# Side-chain swaps in a nanobody against a DUF86 protein

The target is a DUF86 domain-containing protein from an unclassified Zunongwangia, possibly just one domain of it. The site is a loop and the helical segments on either side.

Target sequence: MKNSLGYIQDMLEHISYIKDFLFDVSEEELSKNKEKEFAIIRSFEVIGEAGKKVDKHLKLKYPGIPWRKMAGFRDILIHDYDRVITEILWITATKELPPLKAQLLQIIEDES

Starting nanobody: EVQLVESGGGLVQAGGSLRLSCVASGIILEGHQLAWYRQPPGNERDWVATIEDEDTGYADSVKGRFTVSRDNAKNTLYLQMNSLEPEDTATYYCWDNEEQIWGQGTLVTVSS

Predicted structure:
């Protein structure tokens, strides 16, 4: 059984993948590249799924992290895909992932 | 208008007790991850306690002395503080993680 730090490492890995996929890419370029969109969507699904598996006690210790928002985003991507548009993927990737990455790195440092 | 308003702070002798309240308007707190933080004079805000549904978490410095709770009917988050020490002197803030908002703070001063 993977422990919570392992799930947090999975989240960090996929945040890194999204950053790489969007390197030197504009929102307009993303909207014209279904291969990149699908890759980013898959990584968001992993981030949300791994986040759901983090132990409750750890989530309570780090209430600044949007645990439920990530799970909710993952659920939309899996079950309600027709509401997924490039703008949502872009905003989530460029505005929400950087502070999340910093918070996840802090958890690794604190709990290791 | 979404708003969190803390109250119940004041001056208390070491060893005493206080109960803080955080009343929400414009949002419903039930189901949200909610937290108390505190900011000692001249210092950064520190996490104190978290509640989500029936689950609670506490900073080591307050375990056994502080209890976080919620009354969904009153849309209010509480912090019961017992066995207060001068080191507990701080401005106490409530935090709603889903809405990503702070209250205005309530000052607690613990004198020796």
């Amino acid at each position: 059984m993977k422990n919570s730090l392992g799930y947090i490492q999975d989240m960090l890995e996929h945040i890194s993948y999204i950053k790489d996929f969007l390197f030197d890419v504009s929102e307009e370029e993303l909207s014209k590249n279904k291969e990149k969109e699908f890759a980013i969507i898959r990584s968001f699904e992993v981030i949300g799924e791994a986040g759901k598996k983090v132990d409750k006690h750890l989530k309570l210790k780090y209430p600044g992290i949007p645990w439920r928002k990530m799970a909710g985003f993952r659920d939309i991507l899996i079950h309600d895909y027709d509401r997924v548009i490039t703008e949502i993927l872009w905003i989530t990737a460029t505005k929400e992932l950087p502070p999340l990455k910093a918070q996840l790195l802090q958890i690794i440092e604190d709990e290791s | 208008e979404v708003q969190l308003v803390e109250s119940g702070g004041g001056l208390v002798q070491a060893g005493g007790s206080l109960r803080l309240s955080c009343v929400a308007s414009g949002i419903i707190l039930e189901g949200h991850q909610l937290a108390w933080y505190r900011q000692p004079p001249g210092n950064e805000r520190d996490w104190v306690a978290t509640i989500e549904d029936e689950d609670t978490g506490y900073a080591d410095s307050v375990k056994g002395r502080f209890t976080v709770s919620r009354d969904n009917a009153k849309n209010t988050l509480y912090l019961q503080m017992n066995s207060l020490e001068p080191e507990d002197t701080a401005t106490y803030y409530c935090w709603d993680n889903e809405e990503q908002i702070w209250g205005q703070g309530t000052l607690v001063t613990v004198s020796s």

The target's loop runs from Pro63 to Pro66, with Lys56, Lys59, Leu60 and Lys61 before it and Trp67 and Arg68 after. Numbering is sequential along each chain, not an antibody scheme. Every structure and outcome here is a model prediction, with nothing measured experimentally. All swaps are in the nanobody, and each mutant is built on and compared with the baseline, the best design so far.

## 1. p.Ile51Gly and p.Glu52Phe

Together, p.Ile51Gly and p.Glu52Phe are likely neutral for binding relative to the starting design. In CDR2, Glu52 forms a salt bridge with target Lys56, whereas Phe52 rests against target Arg68. Position 51 has no lasting target contact either way. The ring's new contact may offset the lost charge pair. The baseline stays.

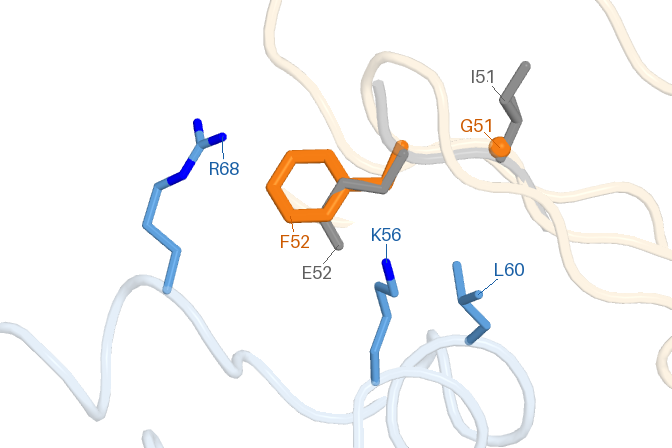
p.Glu52Phe and p.Ile51Gly with target Lys56, Leu60 and Arg68, showing old side chains in gray, new ones in orange and target residues in blue. These views use one predicted model apiece and draw its polar contacts as dashes; the description keeps to bonds found in a majority of the models.

## 2. p.Ile28Asp and p.Gly31Asp

Against the baseline, p.Ile28Asp plus p.Gly31Asp is predicted to make a better binder. The contacts of these CDR1 positions don't explain why: 28 stays off the target, and 31 keeps its backbone hydrogen bond to target Arg68. Extra negative charge may suit a site rich in lysine and arginine, but neither swap is tested alone. Both carry forward.

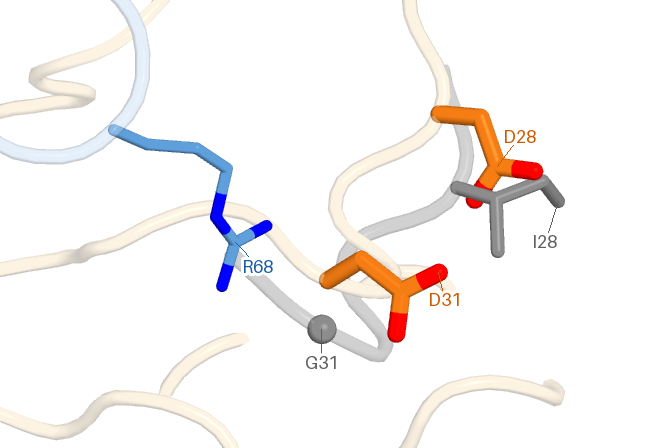
p.Gly31Asp and p.Ile28Asp with target Arg68.

## 3. p.Asp55Tyr

With p.Asp55Tyr, predicted binding is diminished. Asp55 in CDR2 lies against target Lys56 and forms a salt bridge with it. Tyrosine keeps the contact but has no charge to pair, which plausibly accounts for the drop. Binder Trp95 also loses touch with target Gly64. The swap is dropped.

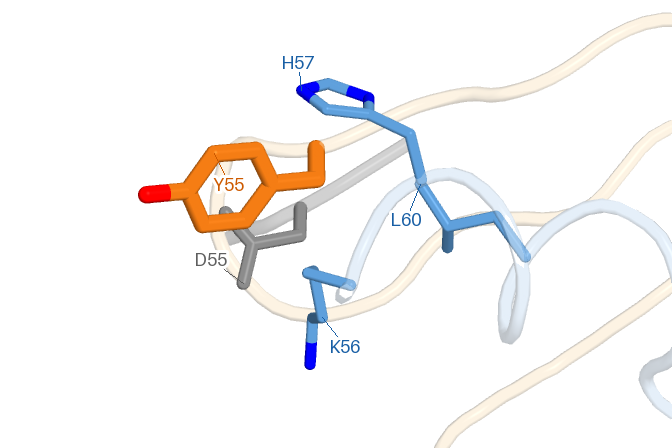
p.Asp55Tyr with target Lys56, His57 and Leu60.

## 4. p.Thr56Asp

Next is p.Thr56Asp, which impairs modelled binding. This CDR2 position only grazes target Leu60 before and after, and binder Glu52 actually gains packing against target Lys56, so the contacts offer no clear cause. Added negative charge evidently isn't favored everywhere. Thr56 stays.

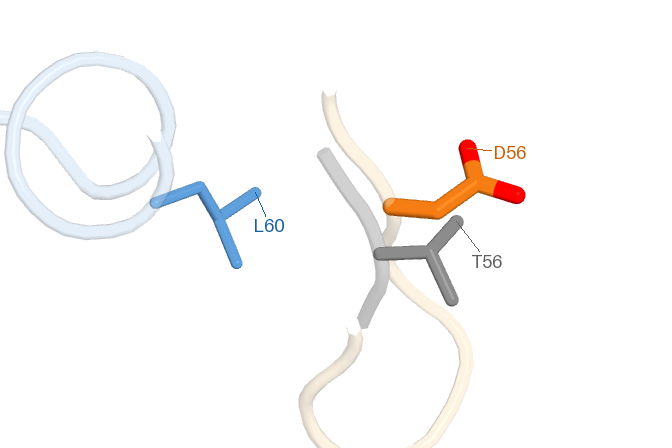
p.Thr56Asp with target Leu60.

## 5. p.Gln33Met

The p.Gln33Met mutant is expected to gain affinity. Gln33 in CDR1 hydrogen-bonds to the backbone of target Lys59 and touches Pro63. Methionine gives up that bond and nestles against target Lys59, Pro63 and Trp67, while binder Glu52 picks up packing with target Lys56.

Proline and tryptophan rings and the carbon stem of a lysine make a fairly greasy surface, so a nonpolar side chain probably fits better than an amide. This is the new baseline.

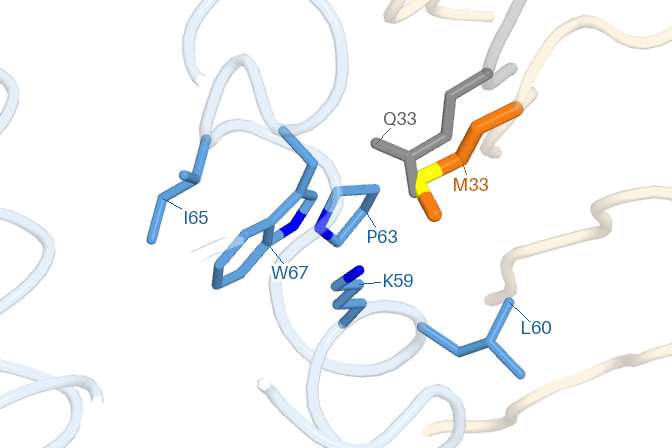
p.Gln33Met with target Lys59, Leu60, Pro63, Ile65 and Trp67.

## 6. p.Thr56Ser and p.Glu98Asp

Combining p.Thr56Ser and p.Glu98Asp is likely neutral for binding. Ser56 brushes target Leu60 just as threonine does. In CDR3, the shorter Asp98 keeps glutamate's salt bridge to target Arg68 but loses the accompanying packing, and binder Trp95 loses its contact with target Gly64. These look like affordable losses, though neither swap is kept.

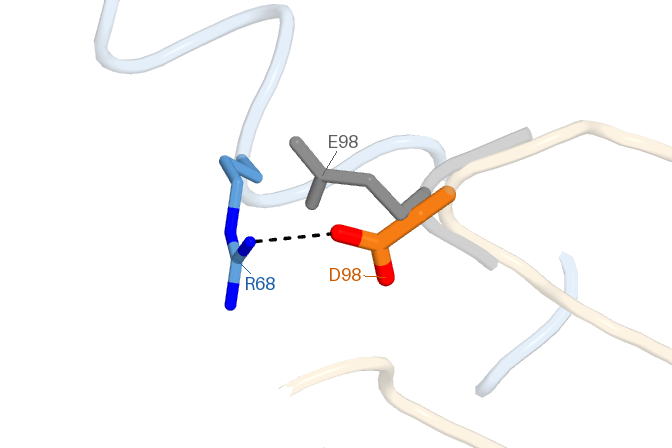
p.Glu98Asp with target Arg68.

## 7. p.Asn97Arg

Against the baseline, p.Asn97Arg is predicted to leave a far poorer binder. Asn97 in CDR3 hydrogen-bonds to the backbone of target Pro63 and Ile65. With arginine, the complex can't be placed reliably, so there are no new contacts to interpret. A long, charged side chain probably can't fit where a compact polar one meets the loop backbone. Asn97 stays.

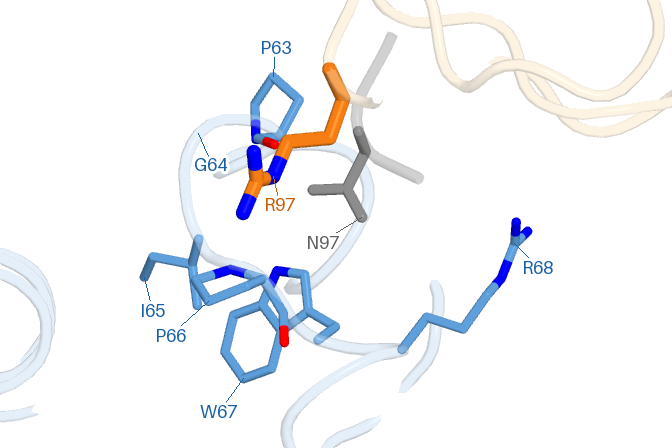
p.Asn97Arg with the target stretch from Pro63 to Arg68.

## 8. p.Glu98Gln

With p.Glu98Gln, binding appears unaffected in the model. Glutamine has nearly the shape of glutamate and still lies along target Arg68, but the salt bridge is gone. That suggests this particular charge pair contributes little. The baseline keeps Glu98.

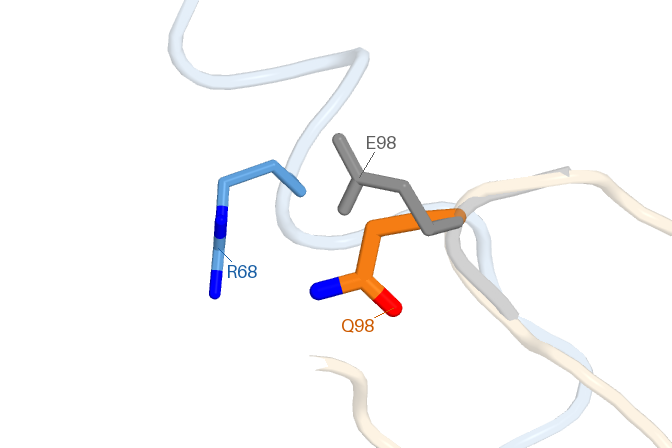
p.Glu98Gln with target Arg68.

## 9. p.Glu52Leu and p.Gly57Ala

Next comes p.Glu52Leu with p.Gly57Ala, which improves modelled binding. In the baseline, Glu52 sits against target Lys56 and forms salt bridges with both it and Arg68. Leucine keeps only the packing with Lys56. Also in CDR2, Ala57 adds a methyl group that turns glycine's glancing contact with target Leu60 into a proper one. Elsewhere, binder Met33 reaches target Leu60, and binder Gln100 meets target Pro66.

Better nonpolar coverage of this helix may outweigh the lost salt bridges, although the credit can't be split between the swaps. Both join the baseline.

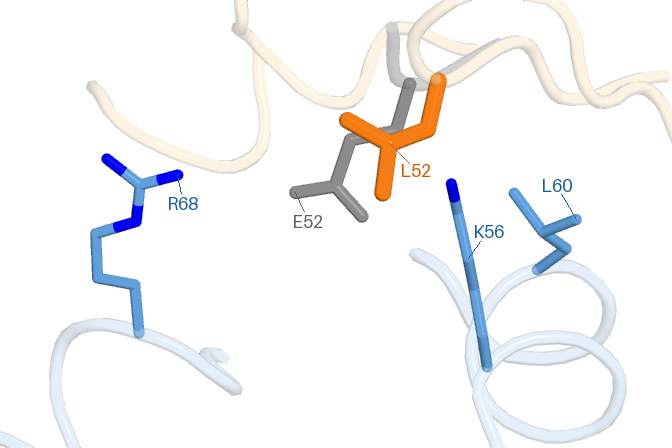
p.Glu52Leu with target Lys56, Leu60 and Arg68.

## 10. p.Met33Gln

The p.Met33Gln mutant is expected to lose a great deal of affinity. Restoring glutamine brings back the hydrogen bond to target Lys59's backbone and retains contact with Pro63, but gives up packing with Lys59, Leu60 and Trp67. The loss is larger than the gain in mutant 5, perhaps because the surroundings are now more hydrophobic. Met33 stays.

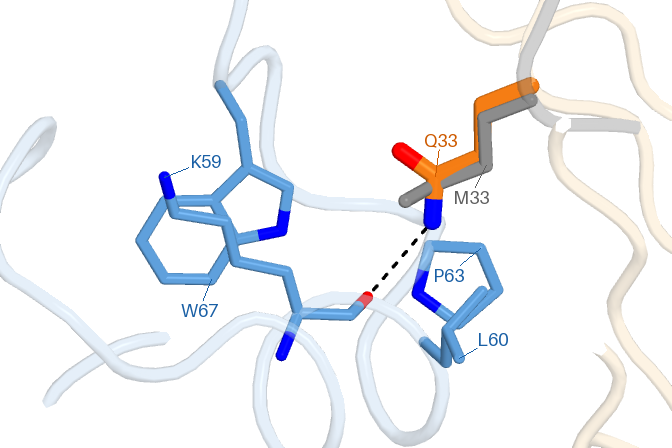
p.Met33Gln with target Lys59, Leu60, Pro63 and Trp67.

## 11. p.Asn97Tyr and p.Glu98Asn

Together, p.Asn97Tyr and p.Glu98Asn are likely very detrimental to binding. The baseline's hydrogen bonds to the target loop and salt bridge to target Arg68 give way to a complex with no dependable arrangement. Bulk at 97 is the main suspect, since arginine there is also costly and 98 tolerates a neutral amide, but this pair doesn't isolate it. Both are dropped.

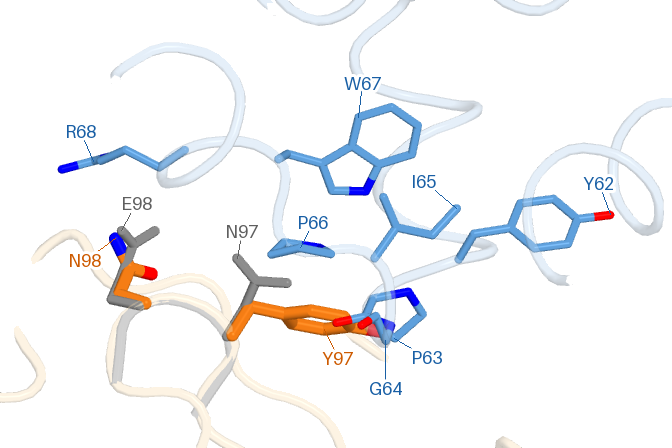
p.Asn97Tyr and p.Glu98Asn, laid onto the earlier design's pose, with target Tyr62 through Arg68.

## 12. p.Thr56Trp

Against the baseline, p.Thr56Trp is predicted to leave binding essentially unchanged. Even tryptophan only skims target Leu60, as threonine does. With serine also tolerated, size seems unimportant here, which hints that aspartate's penalty comes from its charge. Thr56 stays.

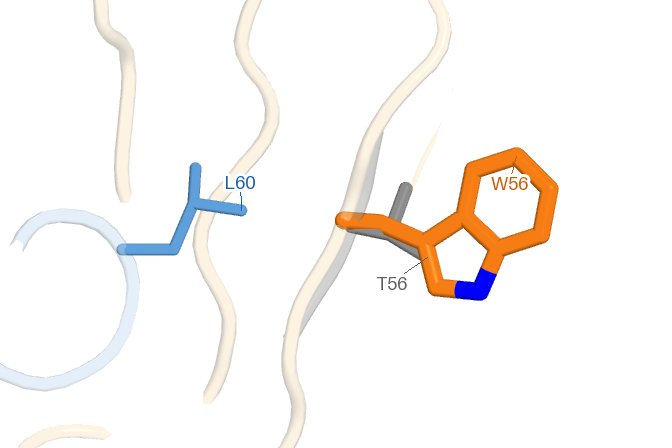
p.Thr56Trp with target Leu60.

## 13. p.Asp55Lys and p.Trp95Tyr

With p.Asp55Lys and p.Trp95Tyr, predicted binding is sharply diminished. Lys55 replaces the salt bridge to target Lys56 with like charges and makes only faint contact with target Lys56, His57 and Leu60. In CDR3, Trp95 hydrogen-bonds to target Pro63's backbone and covers Pro63 and Gly64, whereas the smaller tyrosine loses the bond and hardly reaches either.

Both parts of the interface loosen, so either swap or both could be responsible. Neither is kept.

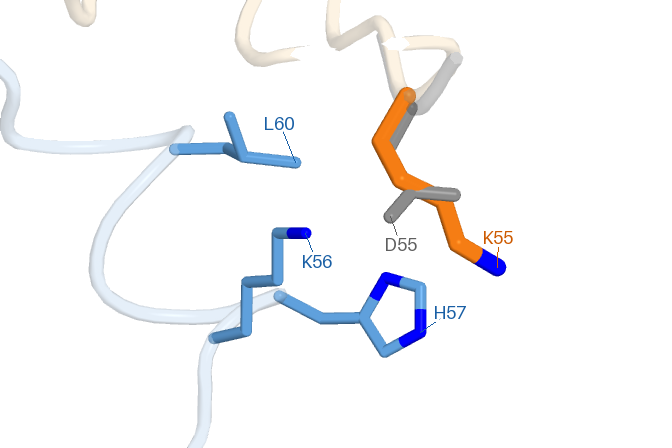
p.Asp55Lys with target Lys56, His57 and Leu60.

## 14. p.Met33Leu and p.Asn97Ser

Next is p.Met33Leu with p.Asn97Ser, which doesn't appreciably move modelled binding. Leu33 holds on to target Lys59 and Pro63 but misses Leu60 and Trp67. Ser97 reproduces asparagine's hydrogen bonds to the backbone of target Pro63 and Ile65, and binder Gln100 adds one to that of target Gly64.

Unless one change masks another, nonpolar character at 33 matters more than methionine's full reach, and a small polar group suffices at 97. The baseline stays.

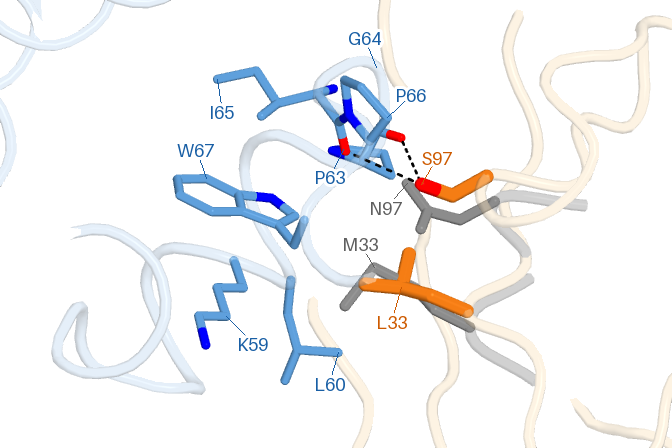
p.Asn97Ser and p.Met33Leu with target Lys59, Leu60 and Pro63 through Trp67.

## 15. p.Glu98Asp

The p.Glu98Asp mutant is expected to keep roughly the baseline's affinity. This time aspartate preserves both the packing and the salt bridge with target Arg68, while binder Trp95 again loses target Gly64. Either acid seems to reach the arginine well enough. Glu98 stays.

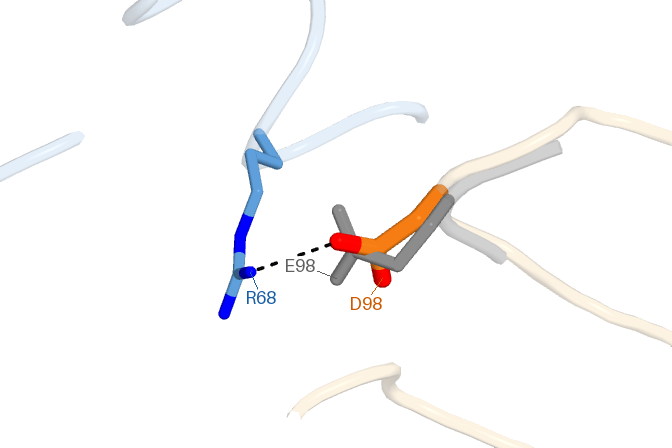
p.Glu98Asp with target Arg68.

## 16. p.Met33Gln and p.Ala57Leu

Pairing p.Met33Gln with p.Ala57Leu is likely very detrimental to binding. Gln33 trades all of methionine's packing for the hydrogen bond to target Lys59's backbone. Leu57 extends alanine's contact with target Leu60 to His57 and Lys61. Glutamine alone already carries a large penalty, so we can say only that leucine doesn't rescue it. Neither swap is kept.

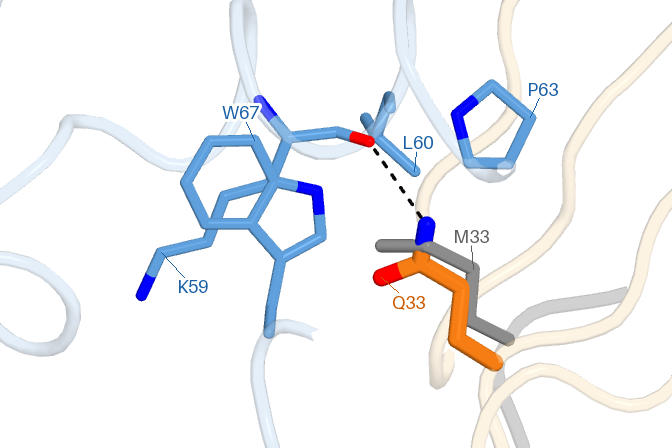
p.Met33Gln with target Lys59, Leu60, Pro63 and Trp67.

## The resulting design

The best overall is mutant 9, carrying p.Ile28Asp, p.Gly31Asp, p.Gln33Met, p.Glu52Leu and p.Gly57Ala. It is predicted to bind far better than the start, and its interface is modelled with confidence.

Final sequence: EVQLVESGGGLVQAGGSLRLSCVASGIDLEDHMLAWYRQPPGNERDWVATILDEDTAYADSVKGRFTVSRDNAKNTLYLQMNSLEPEDTATYYCWDNEEQIWGQGTLVTVSS

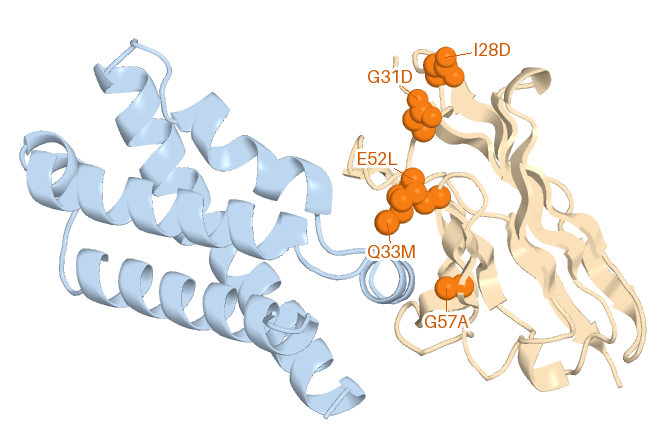
The final complex, with the target in pale blue, the binder in pale orange and side chains that differ from the start as orange spheres.

## What this target wants

The predictions favor nonpolar cover over target Leu60 and Pro63. The clearest case is binder position 33, where methionine is preferred and leucine looks tolerable. Binder Leu52 and Ala57 are favored as a pair. Binder Ala35, Tyr37, Trp47 and Thr50 also surround target Pro63, though none is varied here.

At the target's loop backbone, the predictions favor a small hydrogen-bonding residue at binder 97, asparagine or serine, and retaining Trp95 is the cautious choice. They also favor an acid at binder 55, which pairs with target Lys56 alongside binder Asp53. The aspartates at binder 28 and 31 help as a pair, while binder 98 accepts glutamate, aspartate or glutamine against target Arg68.

The things to avoid, on these predictions, are glutamine at binder 33, bulky side chains at 97, losing the negative charge at 55, and aspartate at the otherwise forgiving position 56.